# Fitting a nanobody to a KTSC domain-containing protein

The surface this nanobody covers on its target, a KTSC domain-containing protein, is made largely of loops. One stretch presents lysine, methionine and proline. Another runs from a strand bearing leucine and phenylalanine into a loop rich in charged and polar side chains. All structures and binding effects here are computed predictions, with no experimental measurement behind them.

Target sequence: MSADFNRTLCARTIGTKTDMQPYRNLSGKSGVAAFEIGDDFVKVLFRDNPRVYVYSTPPIAIAKIEQMKGLALVGRGLATFISRNSDVRAGFS

Starting nanobody: QVQLVESGGGVVQAGGSLRLSCAASGSTSDIIHMAWYRQAPGNVRRLVAAISRRSGSTNYEDSVRGRFTISRDNAENTVSLQMNSLKPEDTAIYYCNVNSLNLGLGGLDESWGQGTQVTVSS

A model of the two together, with the target as the first chain:
């Protein structure tokens, strides 16, 4: 299961899912299913929508992207953070 | 980990209906979404409809909303696409798609069927 597998499947209309990892969902109630962390982004897959949401800097402040990376890795509070921060919520692509 | 078999494609006149079916087998307990995608000649594969395993929430491409209905049967691990009021622009290969968590290896598994051809003639 290497990165070479993705070369022949490129051109998907939404973000690549092969680099995503499960969200631990420590509360048991989060709508986040999986995530991917990059240098300047966090990608989020929600349980109720197959669209991959990309949160990146820019336009989102660096400090908020770094906070999202931490919440994603811990597995708690990511959905709440997105919900409570309108610039994050509105800044996805 | 999940194997998918599509059925129900074929040739139909414009205005007609078809029902696609997709049976999932294997490691089905961690499925998040079941979906249908389509690919017309010379185009990229695009989402048509999806249904959440847990909530049953649905998402549709705008061009099919009101004409296509995605549904699931959790007991048989199947997802179906009822396609009504078919148009020639609906002609495509339709693919079943499943996203599953792989909690043991820490990844996300994506599975695709082989595809079933739908051809809508004038």
């Amino acid at each position: 299961m290497s990165a070479d597998f993705n070369r022949t499947l490129c051109a998907r209309t939404i973000g690549t899912k092969t680099d995503m990892q499960p969200y631990r969902n420590l509360s048991g109630k989060s709508g986040v299913a999986a995530f991917e962390i990059g240098d300047d982004f966090v990608k989020v897959l929600f349980r109720d929508n197959p669209r991959v949401y990309v949160y990146s800097t820019p336009p989102i402040a660096i400090a908020k992207i770094e906070q999202m990376k931490g919440l994603a890795l811990v597995g708690r509070g990511l959905a709440t953070f997105i919900s409570r921060n309108s610039d994050v919520r509105a800044g996805f692509s | 980990q999940v194997q998918l078999v599509e059925s129900g494609g074929g040739v139909v006149q414009a205005g007609g209906s078809l029902r696609l079916s997709c049976a999932a087998s294997g490691s089905t307990s961690d499925i998040i979404h079941m979906a249908w995608y389509r690919q017309a000649p010379g185009n990229v594969r695009r989402l048509v409809a999806a249904i959440s395993r847990r909530s049953g929430s649905t998402n549709y491409e705008d061009s099919v909303r009101g004409r296509f209905t995605i549904s699931r049967d959790n007991a048989e691990n199947t997802v179906s696409l009822q396609m009504n009021s078919l148009k020639p622009e609906d002609t495509a290969i339709y693919y079943c798609n499943v996203n599953s968590l792989n909690l043991g290896l820490g990844g996300l598994d994506e599975s695709w069927g082989q595809g079933t051809q739908v051809t809508v003639s004038s």

Residues are numbered sequentially along each chain, not by an antibody scheme. Mutations are always in the binder, whose variable loops are CDR1, CDR2 and CDR3. Each step is made on the best design so far and compared with it.

## Step 1: Leu101Glu

Problem: Leu101 in CDR3 rests against target Pro22. What happens when it becomes glutamate?

Solution: Predicted binding is weaker, so leucine stays. The variant has no reliable modelled pose, but a charged carboxylate is probably a poor partner for proline's nonpolar ring.

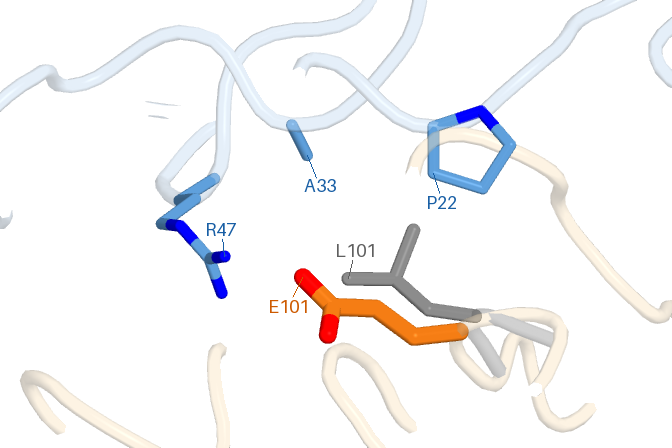
Leu101Glu laid onto the earlier pose near target Pro22, Ala33 and Arg47, with the old side chain gray, the new one orange and target residues blue. Dashes in these pictures mark polar contacts in a single prediction; the description keeps to bonds found in a majority of the models.

## Step 2: Leu108Met

Problem: Leu108 in CDR3 lies against target Lys17, Met20 and Leu45, and its backbone hydrogen-bonds to that of Met20. How does methionine compare?

Solution: Predicted affinity is lower, and leucine is retained. No dependable pose emerges. Both residues are hydrophobic, but methionine's slender, flexible chain may fill this spot less firmly.

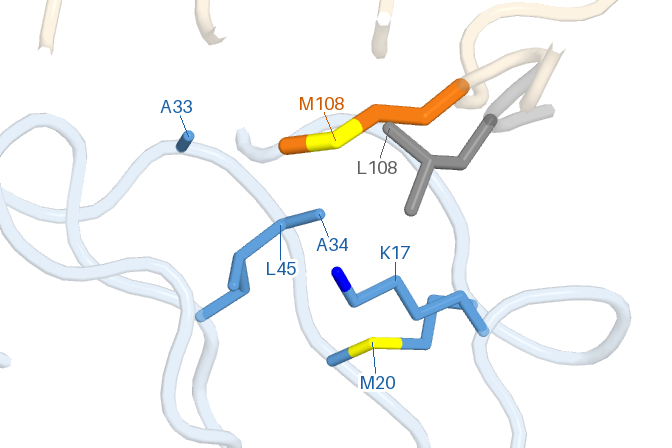
Leu108Met laid onto the earlier pose, with target Lys17, Met20, Ala33, Ala34 and Leu45.

## Step 3: Asn99Tyr

Problem: Asn99 in CDR3 contacts target Lys17. What does an aromatic side chain do here?

Solution: It reduces predicted binding and is dropped. The model cannot place the variant with any certainty. One possibility is that a broad, rigid ring does not fit at the base of CDR3.

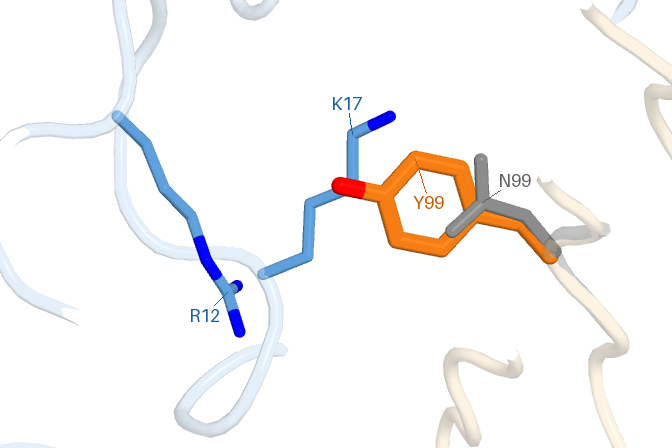
Asn99Tyr laid onto the earlier pose, with target Arg12 and Lys17.

## Step 4: Gly107Ser

Problem: Gly107 in CDR3 only brushes target Met20, Gln21 and Pro22. What follows from giving it a small polar side chain?

Solution: Predicted binding is stronger, and Ser107 is carried forward. The pose shifts, and the serine just grazes target Pro22. So faint a contact does not explain the gain; replacing glycine may instead restrain the loop in a useful shape.

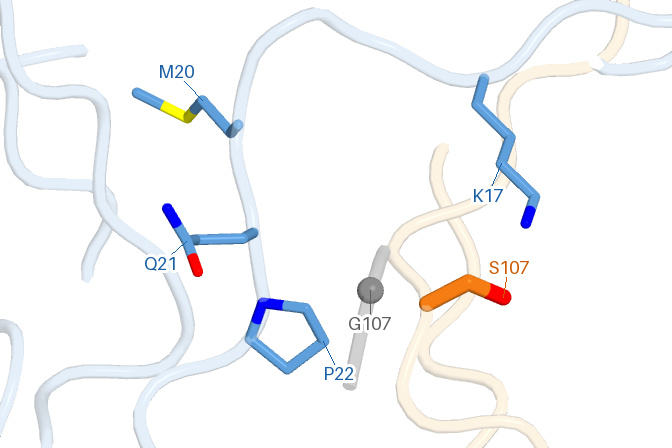
Gly107Ser, with target Lys17, Met20, Gln21 and Pro22.

## Step 5: Ala50Gln

Problem: The binder's Ala50, in CDR2, sits against target Pro50. How does a longer, polar glutamine fare?

Solution: Predicted binding is much weaker, so alanine remains. No trustworthy pose is found. Alanine's methyl group probably suits a close approach to the proline, which glutamine would obstruct.

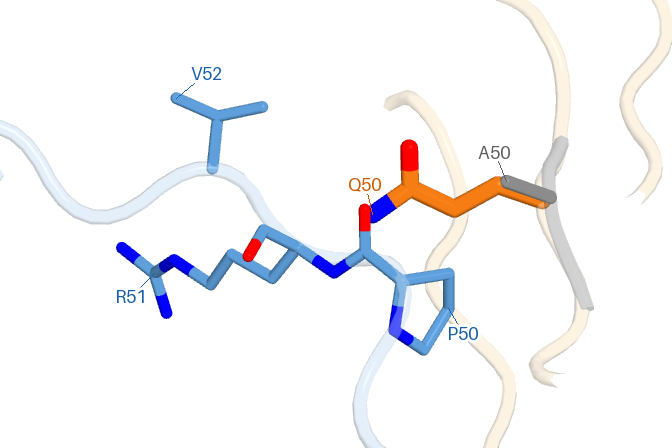
Ala50Gln laid onto the earlier pose, with target Pro50, Arg51 and Val52.

## Step 6: Thr58Arg

Problem: Thr58 in CDR2 has no consistent contact with the target. Does a long, positive arginine make a difference?

Solution: Predicted binding is essentially unchanged, and threonine stays. Arginine finds no lasting partner either, which suggests that this side chain points away from the interface.

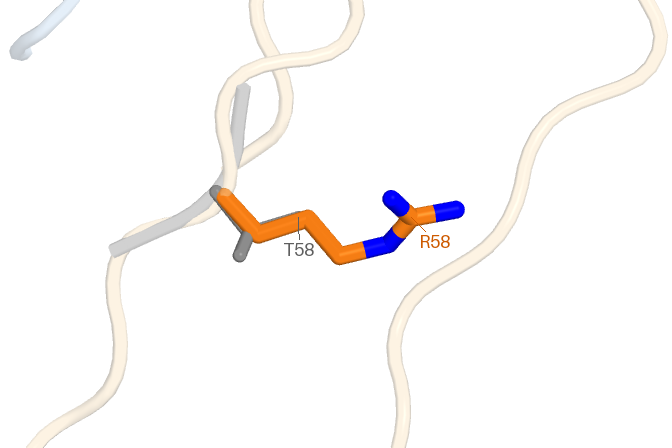
Thr58Arg, with the old binder laid onto the new pose and no target residue near enough to draw.

## Step 7: Ser107Asp

Problem: Ser107 lightly touches target Pro22. What is the effect of a negative charge at this CDR3 position?

Solution: Predicted affinity is far lower, and serine is kept. The variant lacks a reliable pose. Aspartate may be costly to shield from water here, or it may distort the loop.

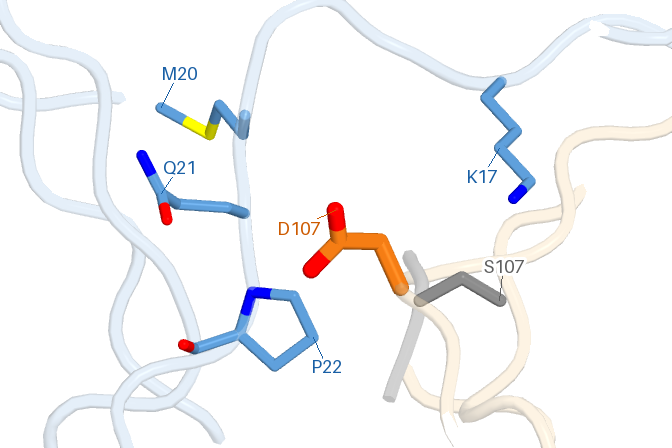
Ser107Asp laid onto the earlier pose, with target Lys17, Met20, Gln21 and Pro22.

## Step 8: Leu108Tyr

Problem: Leu108 now nestles against target Met20 and Leu45. How does tyrosine perform in its place?

Solution: Predicted affinity is about the same, so leucine remains. Tyrosine keeps those contacts and also reaches target Gln21 and Ala34, with no net benefit. Given step 2, a firm hydrophobic shape, branched or aromatic, seems to suit this patch better than a flexible chain.

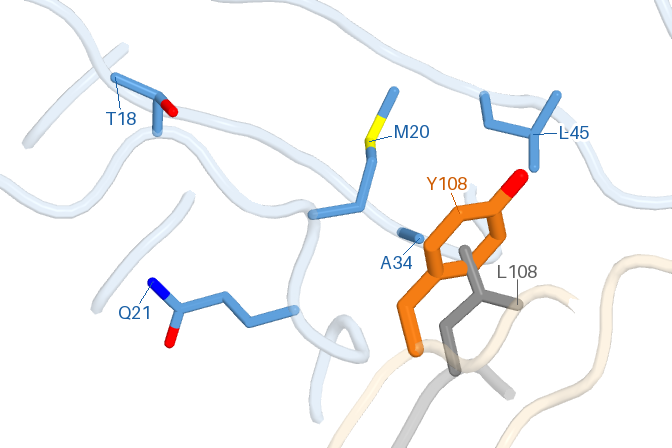
Leu108Tyr, with target Thr18, Met20, Gln21, Ala34 and Leu45.

## Step 9: Gly106Asn

Problem: Gly106 in CDR3 makes glancing contact with target Pro22. What does asparagine change?

Solution: Predicted binding is improved, and Asn106 joins Ser107 in the best design so far. The new residue hydrogen-bonds to target Gln21. That polar link plausibly contributes, as may the lower flexibility of a loop with less glycine.

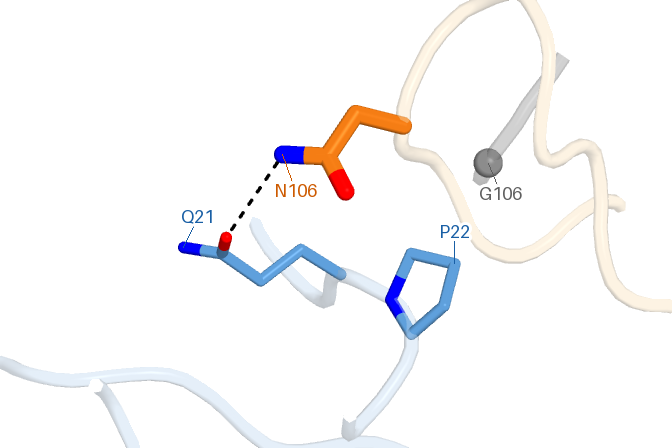
Gly106Asn, with target Gln21 and Pro22.

## Step 10: Asn99Lys

Problem: By now Asn99 only skims target Lys17 and Pro50. What happens with a flexible, positively charged lysine?

Solution: Predicted binding is much stronger, and Lys99 is adopted. The lysine itself merely grazes target Leu45, but the pose shifts. Binder Ile32 settles against target Arg47, binder Arg54 forms a salt bridge with target Asp48, and binder Ser55 hydrogen-bonds to the Asp48 backbone.

In exchange, binder His33 loses its hydrogen bond to the target Arg47 backbone, and binder Ser52 and Ser55 lose theirs to the Asp48 side chain. The gain probably comes from this reseating, which a pliable lysine may allow where the rigid tyrosine of step 3 did not.

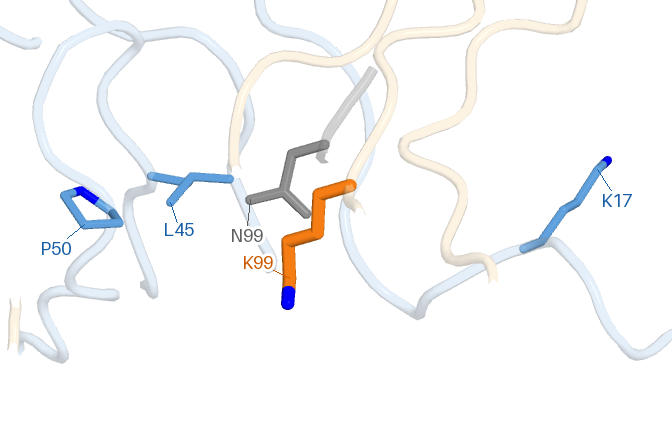
Asn99Lys, with target Lys17, Leu45 and Pro50.

## Step 11: Ser57Thr

Problem: Ser57 in CDR2 is in slight contact with target Asp48, Asn49 and Pro50. What does an added methyl group do?

Solution: Predicted binding holds level, so serine stays. Threonine hydrogen-bonds to the target Asp48 backbone and leans on Asn49 and Pro50. These contacts may do little more than replace interactions with water.

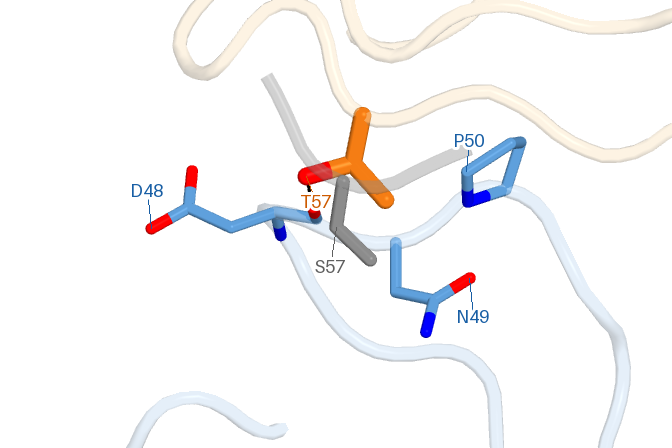
Ser57Thr, with target Asp48, Asn49 and Pro50.

## Step 12: Ile51Tyr

Problem: Ile51 in CDR2 scarcely meets target Pro50. How does the design respond to tyrosine?

Solution: Predicted binding is sharply reduced, and isoleucine is retained. Tyrosine makes no persistent target contact. Binder Ile32 comes away from target Arg47, binder Ser52 loses its hydrogen bond to that residue's backbone, and the salt bridge from binder Arg54 to target Asp48 breaks. Ile51 probably supports CDR2 from within, where a large ring would displace its neighbours.

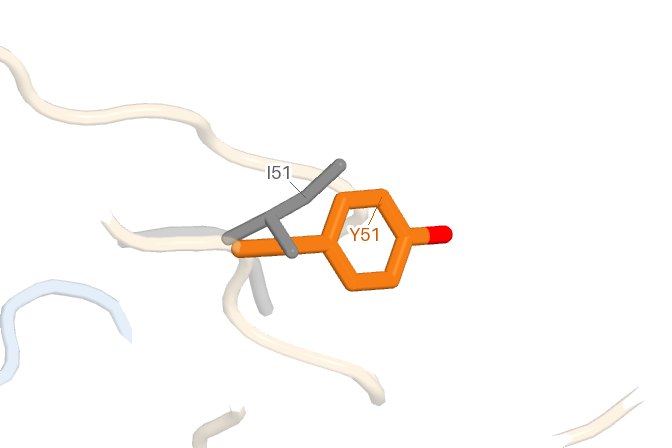
Ile51Tyr, with the old binder laid onto the new pose and no target residue near enough to draw.

## Step 13: Ser107Asp

Problem: With Asn106 and Lys99 in place, binder Ser107 lies against target Lys17. What does aspartate do in this setting?

Solution: Predicted binding is again much weaker, so serine stays. Asp107 does form a salt bridge with target Lys17, and binder Asn106 moves against target Pro22. However, binder Leu103 leaves Pro22, and binder Leu108 loses its backbone hydrogen bond with target Met20. The charge pair appears to pull CDR3 away from more valuable contacts.

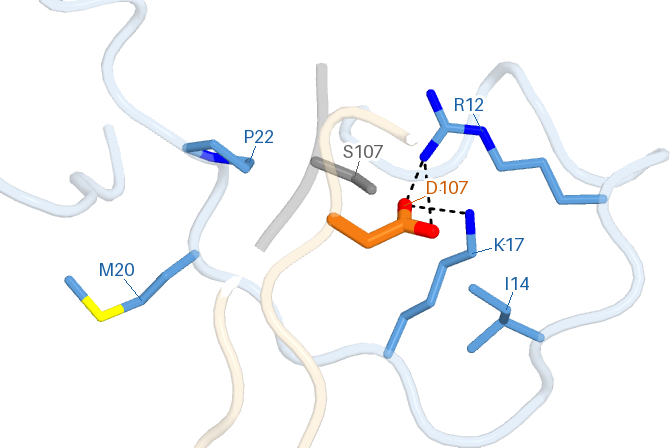
Ser107Asp, with target Arg12, Ile14, Lys17, Met20 and Pro22.

## Step 14: Ser52Glu

Problem: Ser52 in CDR2 hydrogen-bonds to the backbone of target Arg47 and sits against Asp48. How does glutamate fare by this pair of opposite charges?

Solution: Far lower affinity is predicted, and the mutation is discarded. No dependable pose results. Glutamate lacks serine's hydrogen-bond donor, needs more room and would probably be repelled by target Asp48.

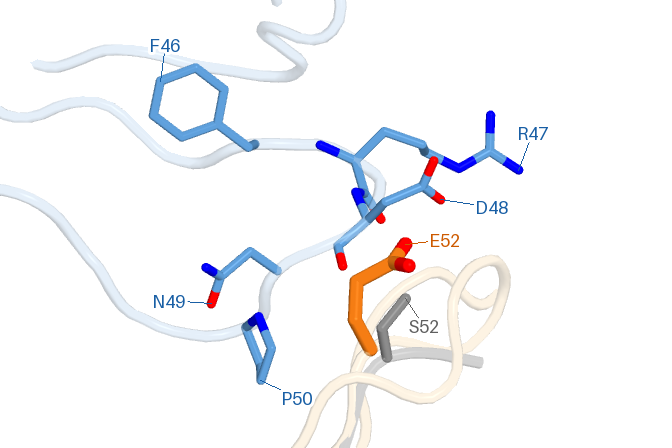
Ser52Glu laid onto the earlier pose, with target Phe46, Arg47, Asp48, Asn49 and Pro50.

## Step 15: Asp109Gly

Problem: Asp109 in CDR3 brushes target Thr16, Lys17 and Thr18. What follows from removing its side chain?

Solution: Predicted binding is weaker, so aspartate is kept. Glycine has no regular contact with the target. Binder Leu103 parts from target Pro22, binder Ser107 from target Lys17, and binder Leu108 loses its backbone hydrogen bond with target Thr18. Added flexibility probably loosens this whole stretch of CDR3.

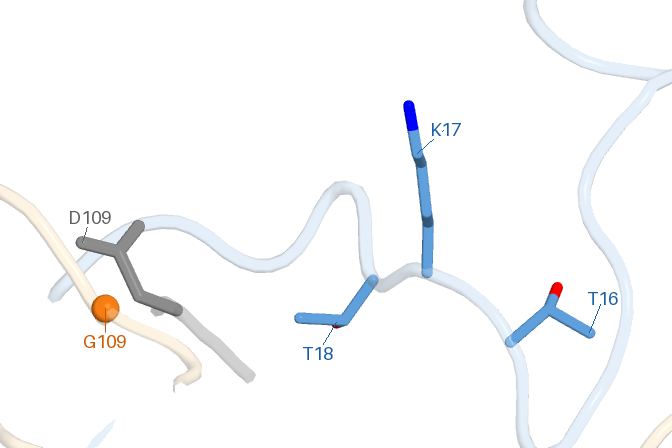
Asp109Gly, with target Thr16, Lys17 and Thr18.

## Step 16: Asn59Tyr

Problem: Asn59 in CDR2 now touches target Pro50 and Arg51 only lightly. What does tyrosine do here?

Solution: Predicted affinity hardly moves, and asparagine remains. The tyrosine lies against target Arg51. Aromatic rings often pair well with arginine, but this contact may be too peripheral to matter.

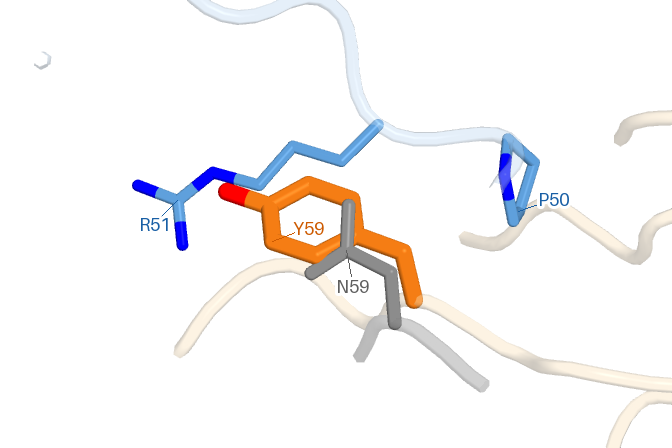
Asn59Tyr, with target Pro50 and Arg51.

## Step 17: Asn59Asp

Problem: The same Asn59, grazing target Pro50 and Arg51, becomes aspartate. What is the effect of the charge?

Solution: Predicted binding is effectively unchanged, so asparagine stays. Aspartate contacts target Arg51 without a salt bridge, while binder Leu108 loses its backbone hydrogen bond with target Met20. Position 59 appears tolerant of quite different chemistries.

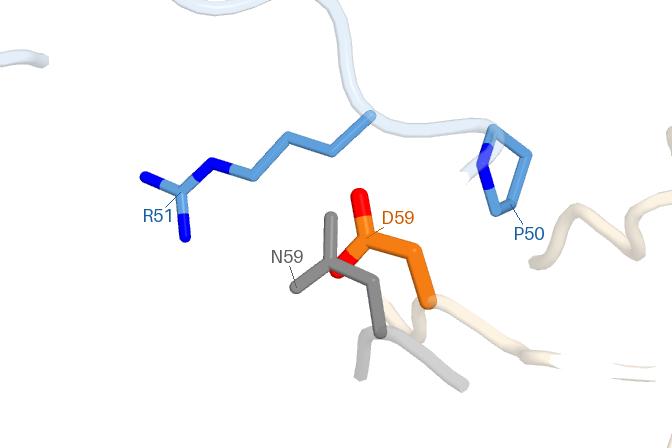
Asn59Asp, with target Pro50 and Arg51.

## Step 18: Ser55Gly

Problem: Ser55 in CDR2 rests on target Asp48 and hydrogen-bonds to its backbone. How does glycine compare?

Solution: Predicted binding is reduced, and serine is retained. Glycine makes no lasting target contact. The hydrogen bond from binder Ser52 to the target Arg47 backbone also disappears, as does the salt bridge from binder Arg54 to target Asp48. These polar contacts seem to support one another.

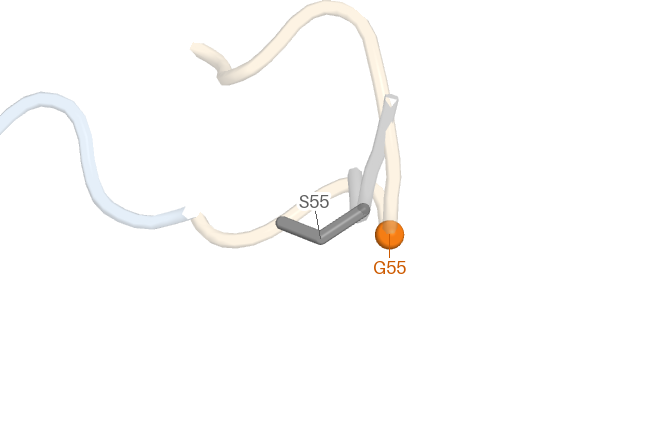
Ser55Gly, with the old binder laid onto the new pose and no target residue near enough to draw.

## Step 19: Ser57Leu

Problem: Binder Ser57 still skims target Asp48, Asn49 and Pro50. What does a hydrophobic leucine change?

Solution: Predicted binding is about as strong as before, and serine stays. Leucine rests on target Asn49 and binder His33 gains contact with target Asp48, but binder Ser52 loses its hydrogen bond to the target Arg47 backbone. As with threonine, new contacts bring no advantage, suggesting a permissive position at the interface's edge.

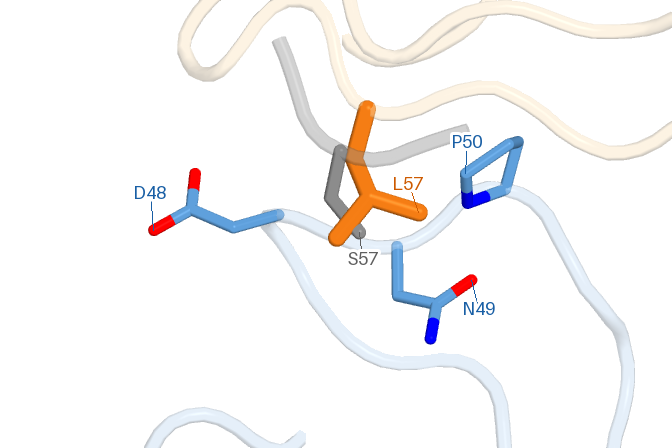
Ser57Leu, with target Asp48, Asn49 and Pro50.

## The final design

The best design overall is the one from step 10, carrying Asn99Lys/Gly106Asn/Gly107Ser. Its predicted binding is much stronger than that of the starting nanobody, and its interface is modelled with confidence.

Final sequence: QVQLVESGGGVVQAGGSLRLSCAASGSTSDIIHMAWYRQAPGNVRRLVAAISRRSGSTNYEDSVRGRFTISRDNAENTVSLQMNSLKPEDTAIYYCNVKSLNLGLNSLDESWGQGTQVTVSS

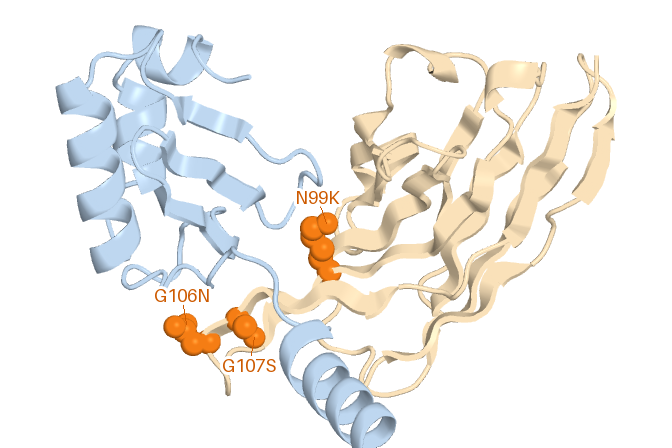
The whole final complex, with the target pale blue, the binder pale orange and the side chains that differ from the start as orange spheres.

## What this target wants from a binder

Along the target's Leu45 to Pro50 stretch, the predictions favor a close fit with hydrogen bonds to the backbone. Binder His33 bonds to the backbones of target Phe46 and Asn49, and binder Ile32 lies against target Arg47. Small binder side chains suit the tight spots: alanine at 50, and serines at 52 and 55 that bond to the backbones of target Arg47 and Asp48. Binder Arg54 pairs with target Asp48 despite the like charge of Arg47 nearby.

For CDR3, they favor hydrophobic anchors. Binder Leu101 and Leu103 cover target Pro22. Binder Leu108, for which tyrosine does about as well, covers target Met20, Ala34 and Leu45. The backbones of binder Leu108 and Glu110 add hydrogen bonds to target Thr16, Thr18 and Met20. Lysine at binder position 99, asparagine at 106 and serine at 107 are preferred, probably in large part for how they shape and seat the loop.

In the binder, the predictions argue against acidic residues at 52, 101 and 107, even where a salt bridge can form. They also disfavor glutamine at 50, tyrosine at 51 or 99, methionine at 108, and glycine at 55 or 109. The substitutions tried at 57, 58 and 59 make little difference, so an added contact counts for less than keeping the main anchors in place.